How can a small protein grip a surface that is both greasy and charged? This site posed that problem: aromatic and aliphatic side chains lay exposed on its strands, among carboxylates and arginines that are costly to bury without a partner. The target was immunity protein 7 of a polymorphic toxin system from Thermomonosporaceae, possibly a single domain of it.

The target sequence: MAEWALRAETAAGRSYDAPNEALLLRLLGELGPGNQFLVVDRLDAPNDQHYMQIYRELDGTYTIEYRTGAADQHFETGAADLRQTFTVLTGWATGSPDWREGHDWRQWPVP

The starting binder, a nanobody: DVQLQASGGGSVQAGGSLRLSCVASQNLDRFRPMGWYRQVPGSQRERVALIFSRHLEYAGSVEGRFTISRDNAKNSIYLQMNNLKPEDSAVYYCRASASSDYWGQGTQVTVSS

Residues are numbered sequentially along each chain, without an antibody scheme. Every structure and binding outcome here was predicted by computer, and none was measured. Each candidate was built on the best design so far, which we will call the reference.

We began in the binder's CDR2 with F52M. The phenylalanine had rested against target F37, V39, Q53 and Y55. Carrying F52M, the modelled complex appeared about as stable as the reference, which stayed in place. Methionine kept those neighbours except Y55, suggesting that an aromatic ring was dispensable here.

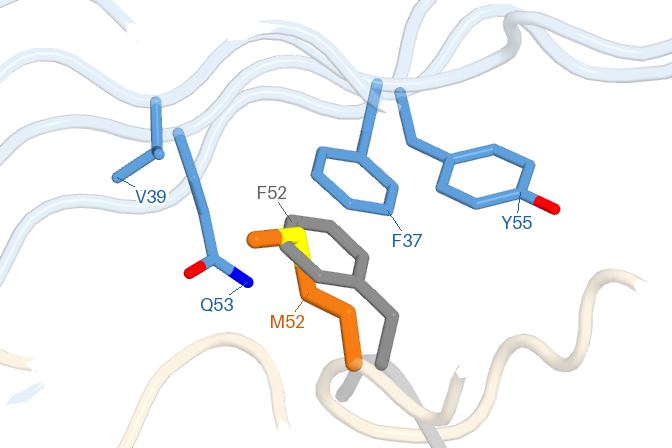
F52M beside target F37, V39, Q53 and Y55, with the old side chain gray, the new one orange and target residues blue. Only one of the repeated predictions is pictured each time, with dashes for its possible hydrogen bonds; the discussion ignores those that don't recur across predictions.

Next came E57K, at a binder glutamate that had hydrogen-bonded to target Y55. In the prediction, it compromised binding. Lysine bonded to target Q36 instead, while binder H55 lost its hydrogen bond to the target's own E57. The new bond probably did not repay those losses.

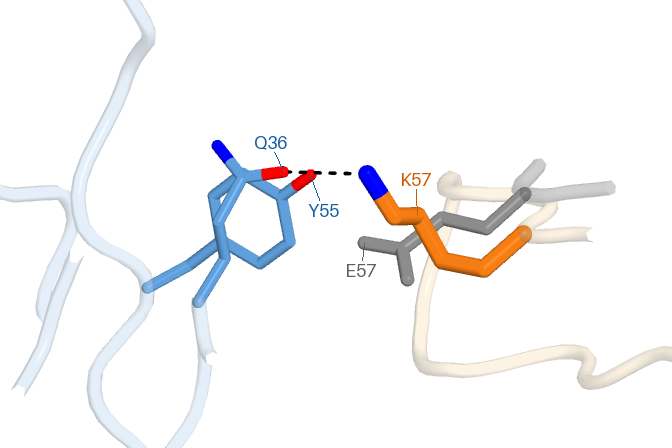
Binder E57K with target Q36 and Y55.

F52Y added a hydroxyl to the binder ring lying against target F37, V39, Q53 and Y55. The predicted effect on binding was a large reduction. Tyrosine kept those contacts and even bonded to the backbone of target I54. Binder E57 lost its bond to Y55, but that had also happened with methionine, so the contacts left the drop unexplained. Burying a hydroxyl may have been costly.

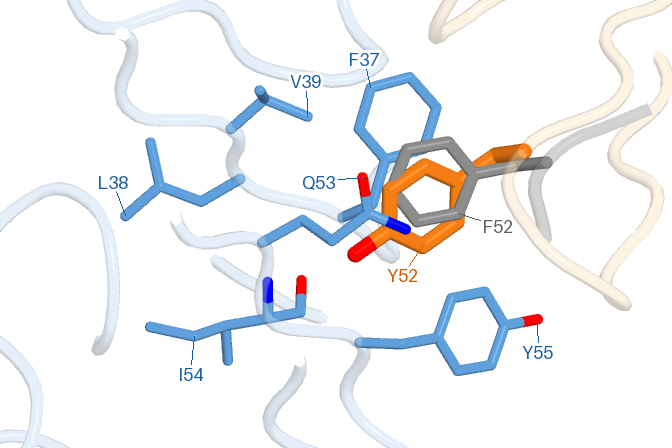
F52Y among target F37, V39, Q53, I54 and Y55.

R32W and F52Q came together. Besides the same phenylalanine, they replaced a CDR1 arginine that had leaned on target V39 and Y51 and formed a salt bridge with D41. This variant was predicted to bind far worse. It could not be placed reliably, and the cost of losing a charge could not be separated from that of making a nonpolar contact polar.

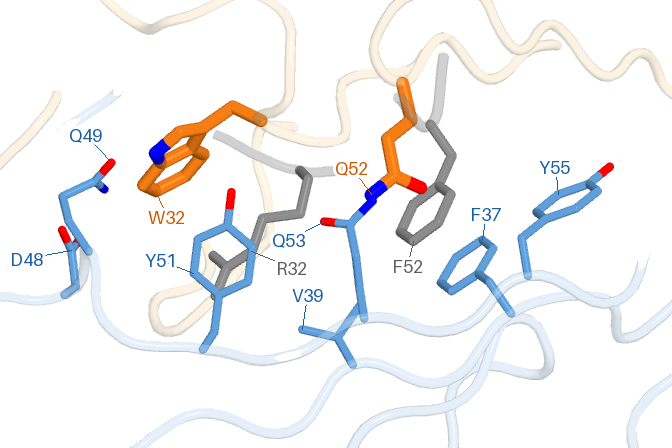
R32W and F52Q laid onto the earlier design's pose, near target F37, V39, Y51 and Y55.

R54W replaced a CDR2 arginine that had paired with target E76. The computed complex appeared far less stable than the reference. Tryptophan settled against target W108, but the salt bridge was gone, as was binder E57's bond to Y55. Aromatic contact seemed a poor substitute for charge pairing on this acidic patch.

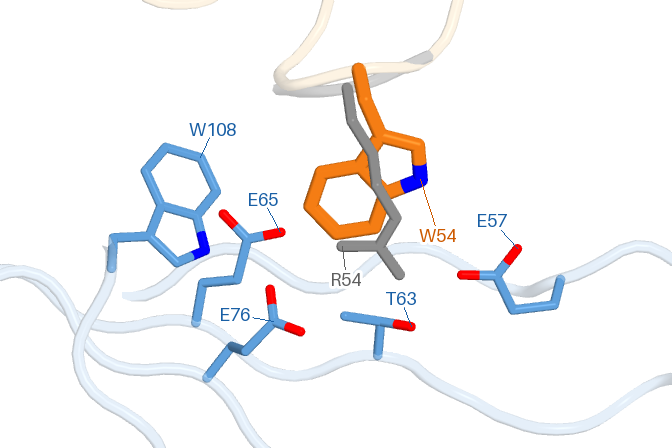
R54W near target E57, E65, E76 and W108.

R32N shortened the binder side chain that had touched target V39, Y51 and D41. In the model, binding suffered. Asparagine hydrogen-bonded to target Q53 but kept none of the arginine's contacts, presumably lacking both the reach and the charge.

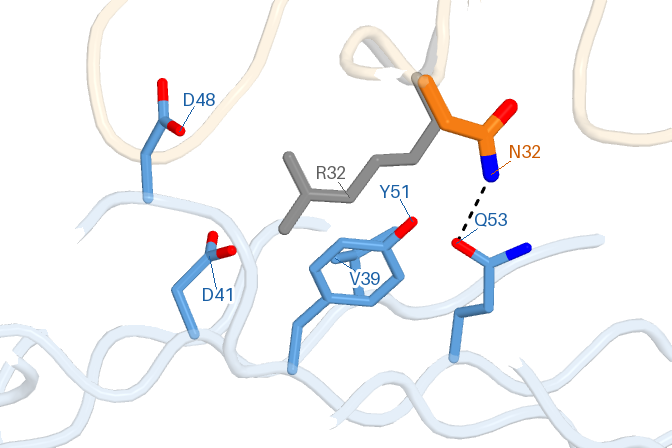
R32N with target V39, D41, Y51 and Q53.

The following candidate combined R30Q with F52E. Binder R30, in CDR1, had lain along target D48 and Q49, salt-bridging the former and making a backbone hydrogen bond with the latter; F52 had covered the patch around target F37. The predicted effect was a steep reduction in binding, with no dependable pose. A lost ion pair or a buried carboxylate could each have contributed.

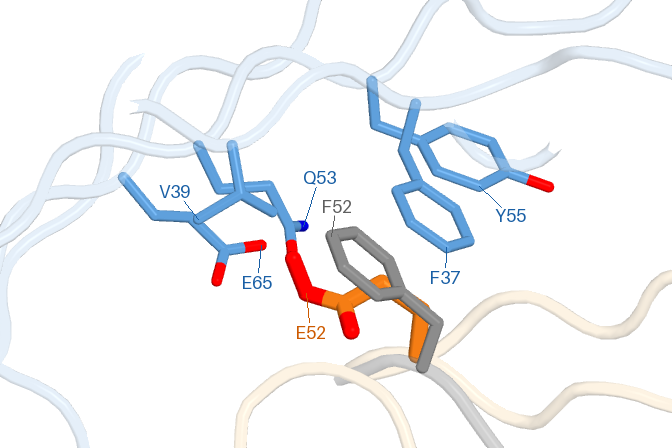
The F52E mutation near target F37, V39, Q53 and Y55.

R32P again changed the binder arginine beside target V39, Y51 and D41. The interface was expected to bind much worse, and its arrangement remained uncertain. Proline could not supply the salt bridge and may also have distorted the loop.

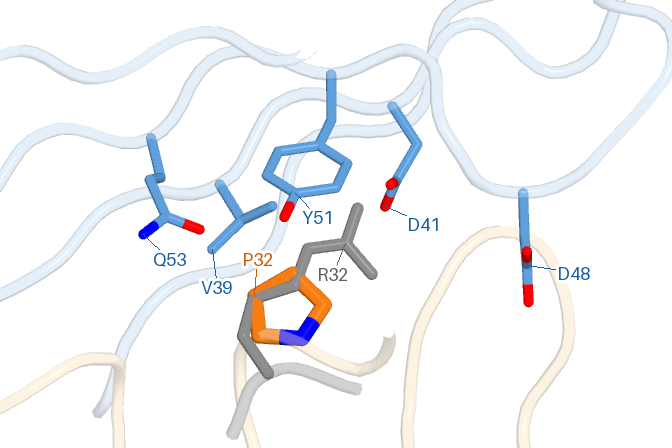
R32P with target V39, D41 and Y51.

S53H enlarged a CDR2 serine that had hydrogen-bonded to target E65. The modelled complex appeared less stable than the reference. Histidine kept that bond and reached target W108, but binder R32, R47 and A98 lost contact with target V39, A11 and D48, respectively. The extra bulk may have nudged the whole binder.

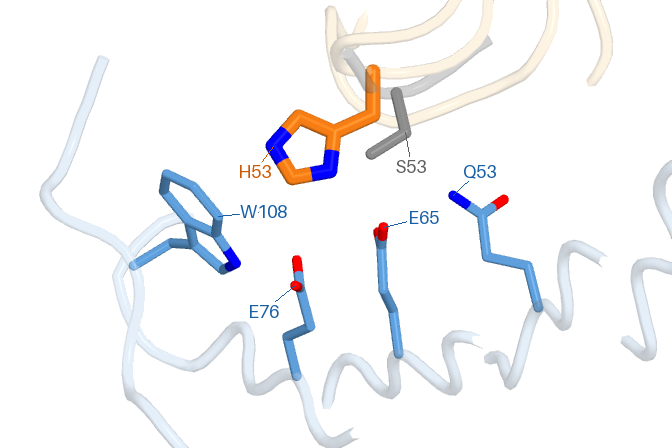
S53H near target Q53, E65 and W108.

H55P replaced a CDR2 histidine that had rested on target Y55 and bonded to target E57. According to the prediction, it severely compromised binding, and no trustworthy pose emerged. Proline removed a hydrogen-bond donor and constrained the backbone, either of which might have mattered.

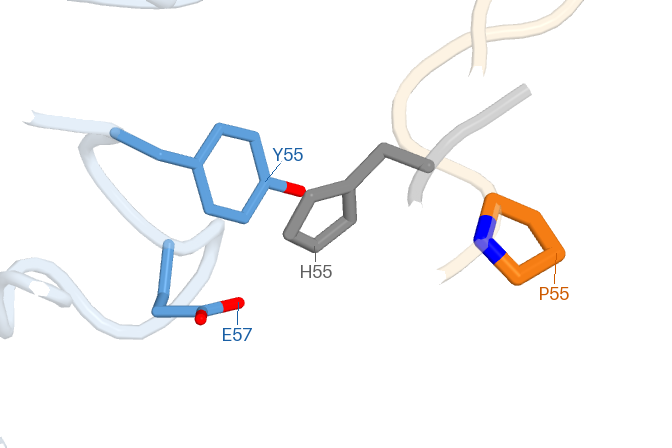
Binder H55P with target Y55 and E57.

R30E reversed the charge of the binder arginine beside target D48 and Q49. The computed effect was a large reduction in binding. The model could not settle on a geometry, but repulsion from D48, formerly a salt-bridge partner, was a plausible cause.

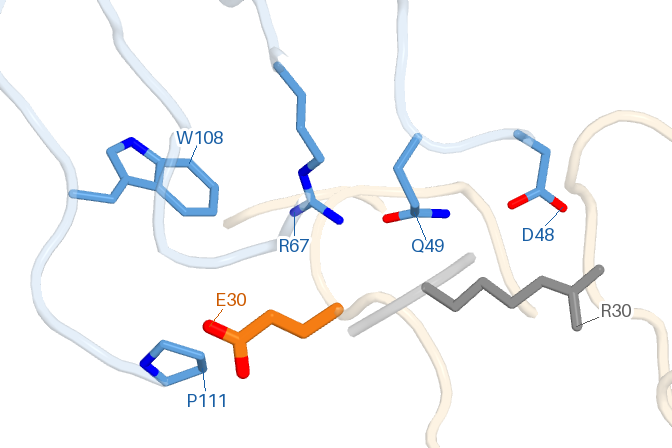
R30E laid onto the earlier design's pose, near target D48, Q49 and R67.

In CDR3, S99Y replaced a serine whose contact had been a backbone hydrogen bond with target R7. This variant was predicted to bind better and became the reference. Tyrosine lay against target D41, L43 and D48, although the R7 bond and binder A98's contact with D48 disappeared. The ring probably helped by covering surface that serine could not reach.

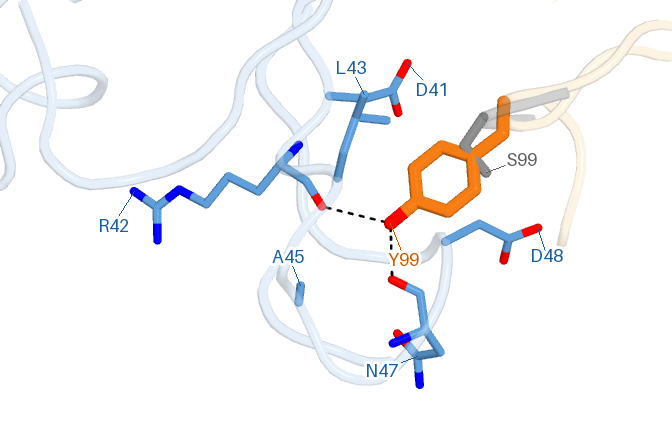
S99Y beside target D41, L43 and D48.

With Y99 retained, F52L and E57I were tried together. Binder F52 had touched target F37, V39, Q53 and Y55, while binder E57 had leaned on Y55 and bonded to it. The modelled complex appeared more stable, so both mutations entered the reference. Leucine kept F37 and Q53, isoleucine spanned Q36, F37 and Y55, and binder R54 gained contact with target W108. The pair may have shared the aromatic patch more comfortably, but neither could be credited alone.

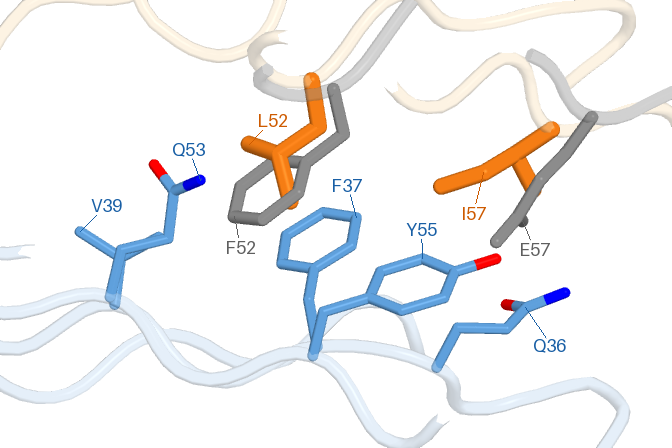
Binder F52L and E57I with target Q36, F37, Q53 and Y55.

Then came R54E with H55V. By now binder R54 had salt bridges to target E57 and E76, a hydrogen bond to T63 and contact with W108. Binder H55 touched target Y55, E57 and T63, bonding to that glutamate. In the prediction, the pair badly compromised binding and left the pose unresolved. Putting an acid among acids while removing a donor was a likely reason.

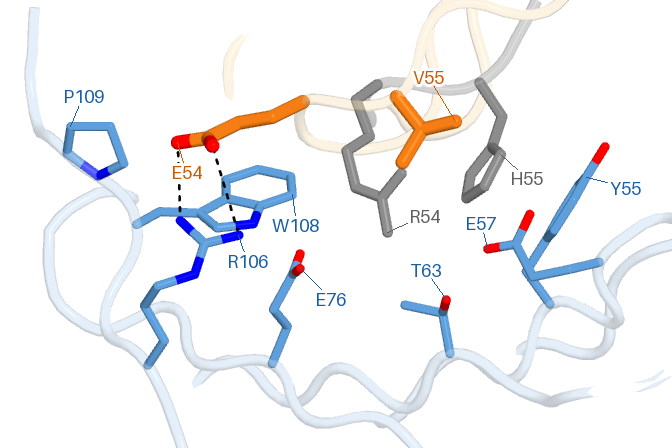
R54E and H55V near target Y55, E57, T63, E76 and W108.

S53H returned, accompanied by H55I. Binder S53 had bonded to target Q53 and E65 and touched W108, while H55 had the contacts just described. The predicted effect was a sharp reduction in binding. The new histidine bonded to target Y55 and E65, and isoleucine touched Q36 and Y55. However, the bond to target E57 vanished, and binder R54 lost E76 and W108. Together, the mutations seemed to disrupt CDR2's polar network.

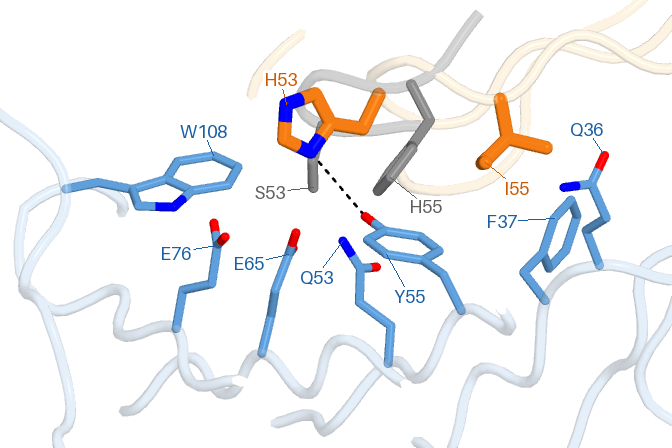
S53H and H55I with target Q36, Y55, E65, E76 and W108.

P33F, in CDR1, replaced a proline that had sat against target F37. The variant was predicted to bind better and became the reference. Phenylalanine still met F37, while neighbouring binder R32 gained a salt bridge to target E9 and recovered contact with V39. R32 lost a backbone bond to target D48, and binder R54 its bridge to target E57. The benefit may have come from aromatic packing, a repositioned arginine, or both.

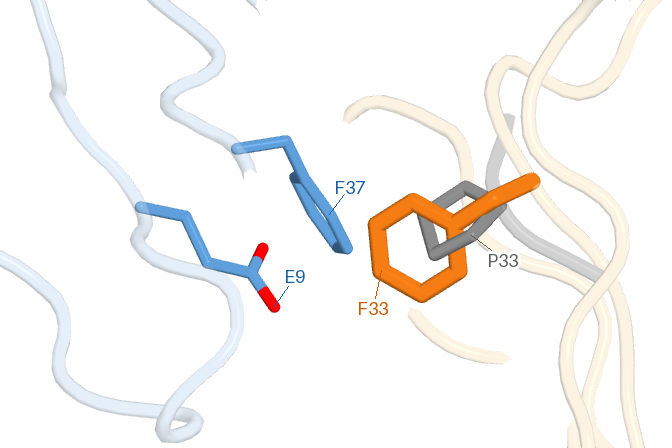
P33F beside target E9 and F37.

That candidate, carrying P33F, F52L, E57I and S99Y, was the best overall. It had a confidently modelled interface and was predicted to bind far better than the start.

Its sequence: DVQLQASGGGSVQAGGSLRLSCVASQNLDRFRFMGWYRQVPGSQRERVALILSRHLIYAGSVEGRFTISRDNAKNSIYLQMNNLKPEDSAVYYCRASAYSDYWGQGTQVTVSS

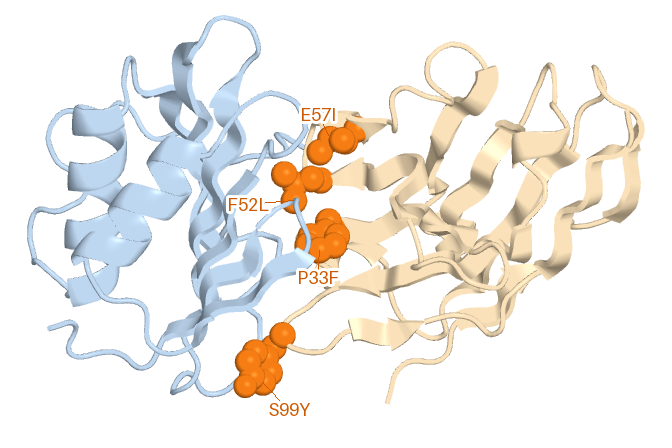
The final complex, with the target pale blue, the binder pale orange and side chains that differ from the start as orange spheres.

So what did this target want? The predictions favored nonpolar coverage around target F37, supplied by binder F33, L50, L52 and I57, and an aromatic side chain at binder position 99, where tyrosine finally rested against target R7, L43 and D48. Around that packing, they favored arginines facing the target's acids: binder R30 with D48, R32 with E9 and D41, and R54 with E76. Binder R95 also paired with E9, though it was never varied. In CDR2, they favored keeping small S53 for target E65 and the donor H55 for target E57.

The changes to avoid, on these predictions, were removing or reversing the tested arginines' charges, proline at binder position 32 or 55, added bulk at 53, and lysine at 57. Tyrosine at 52 was also disfavored, as probably were other polar groups there, although glutamine and glutamate were tried only alongside other mutations.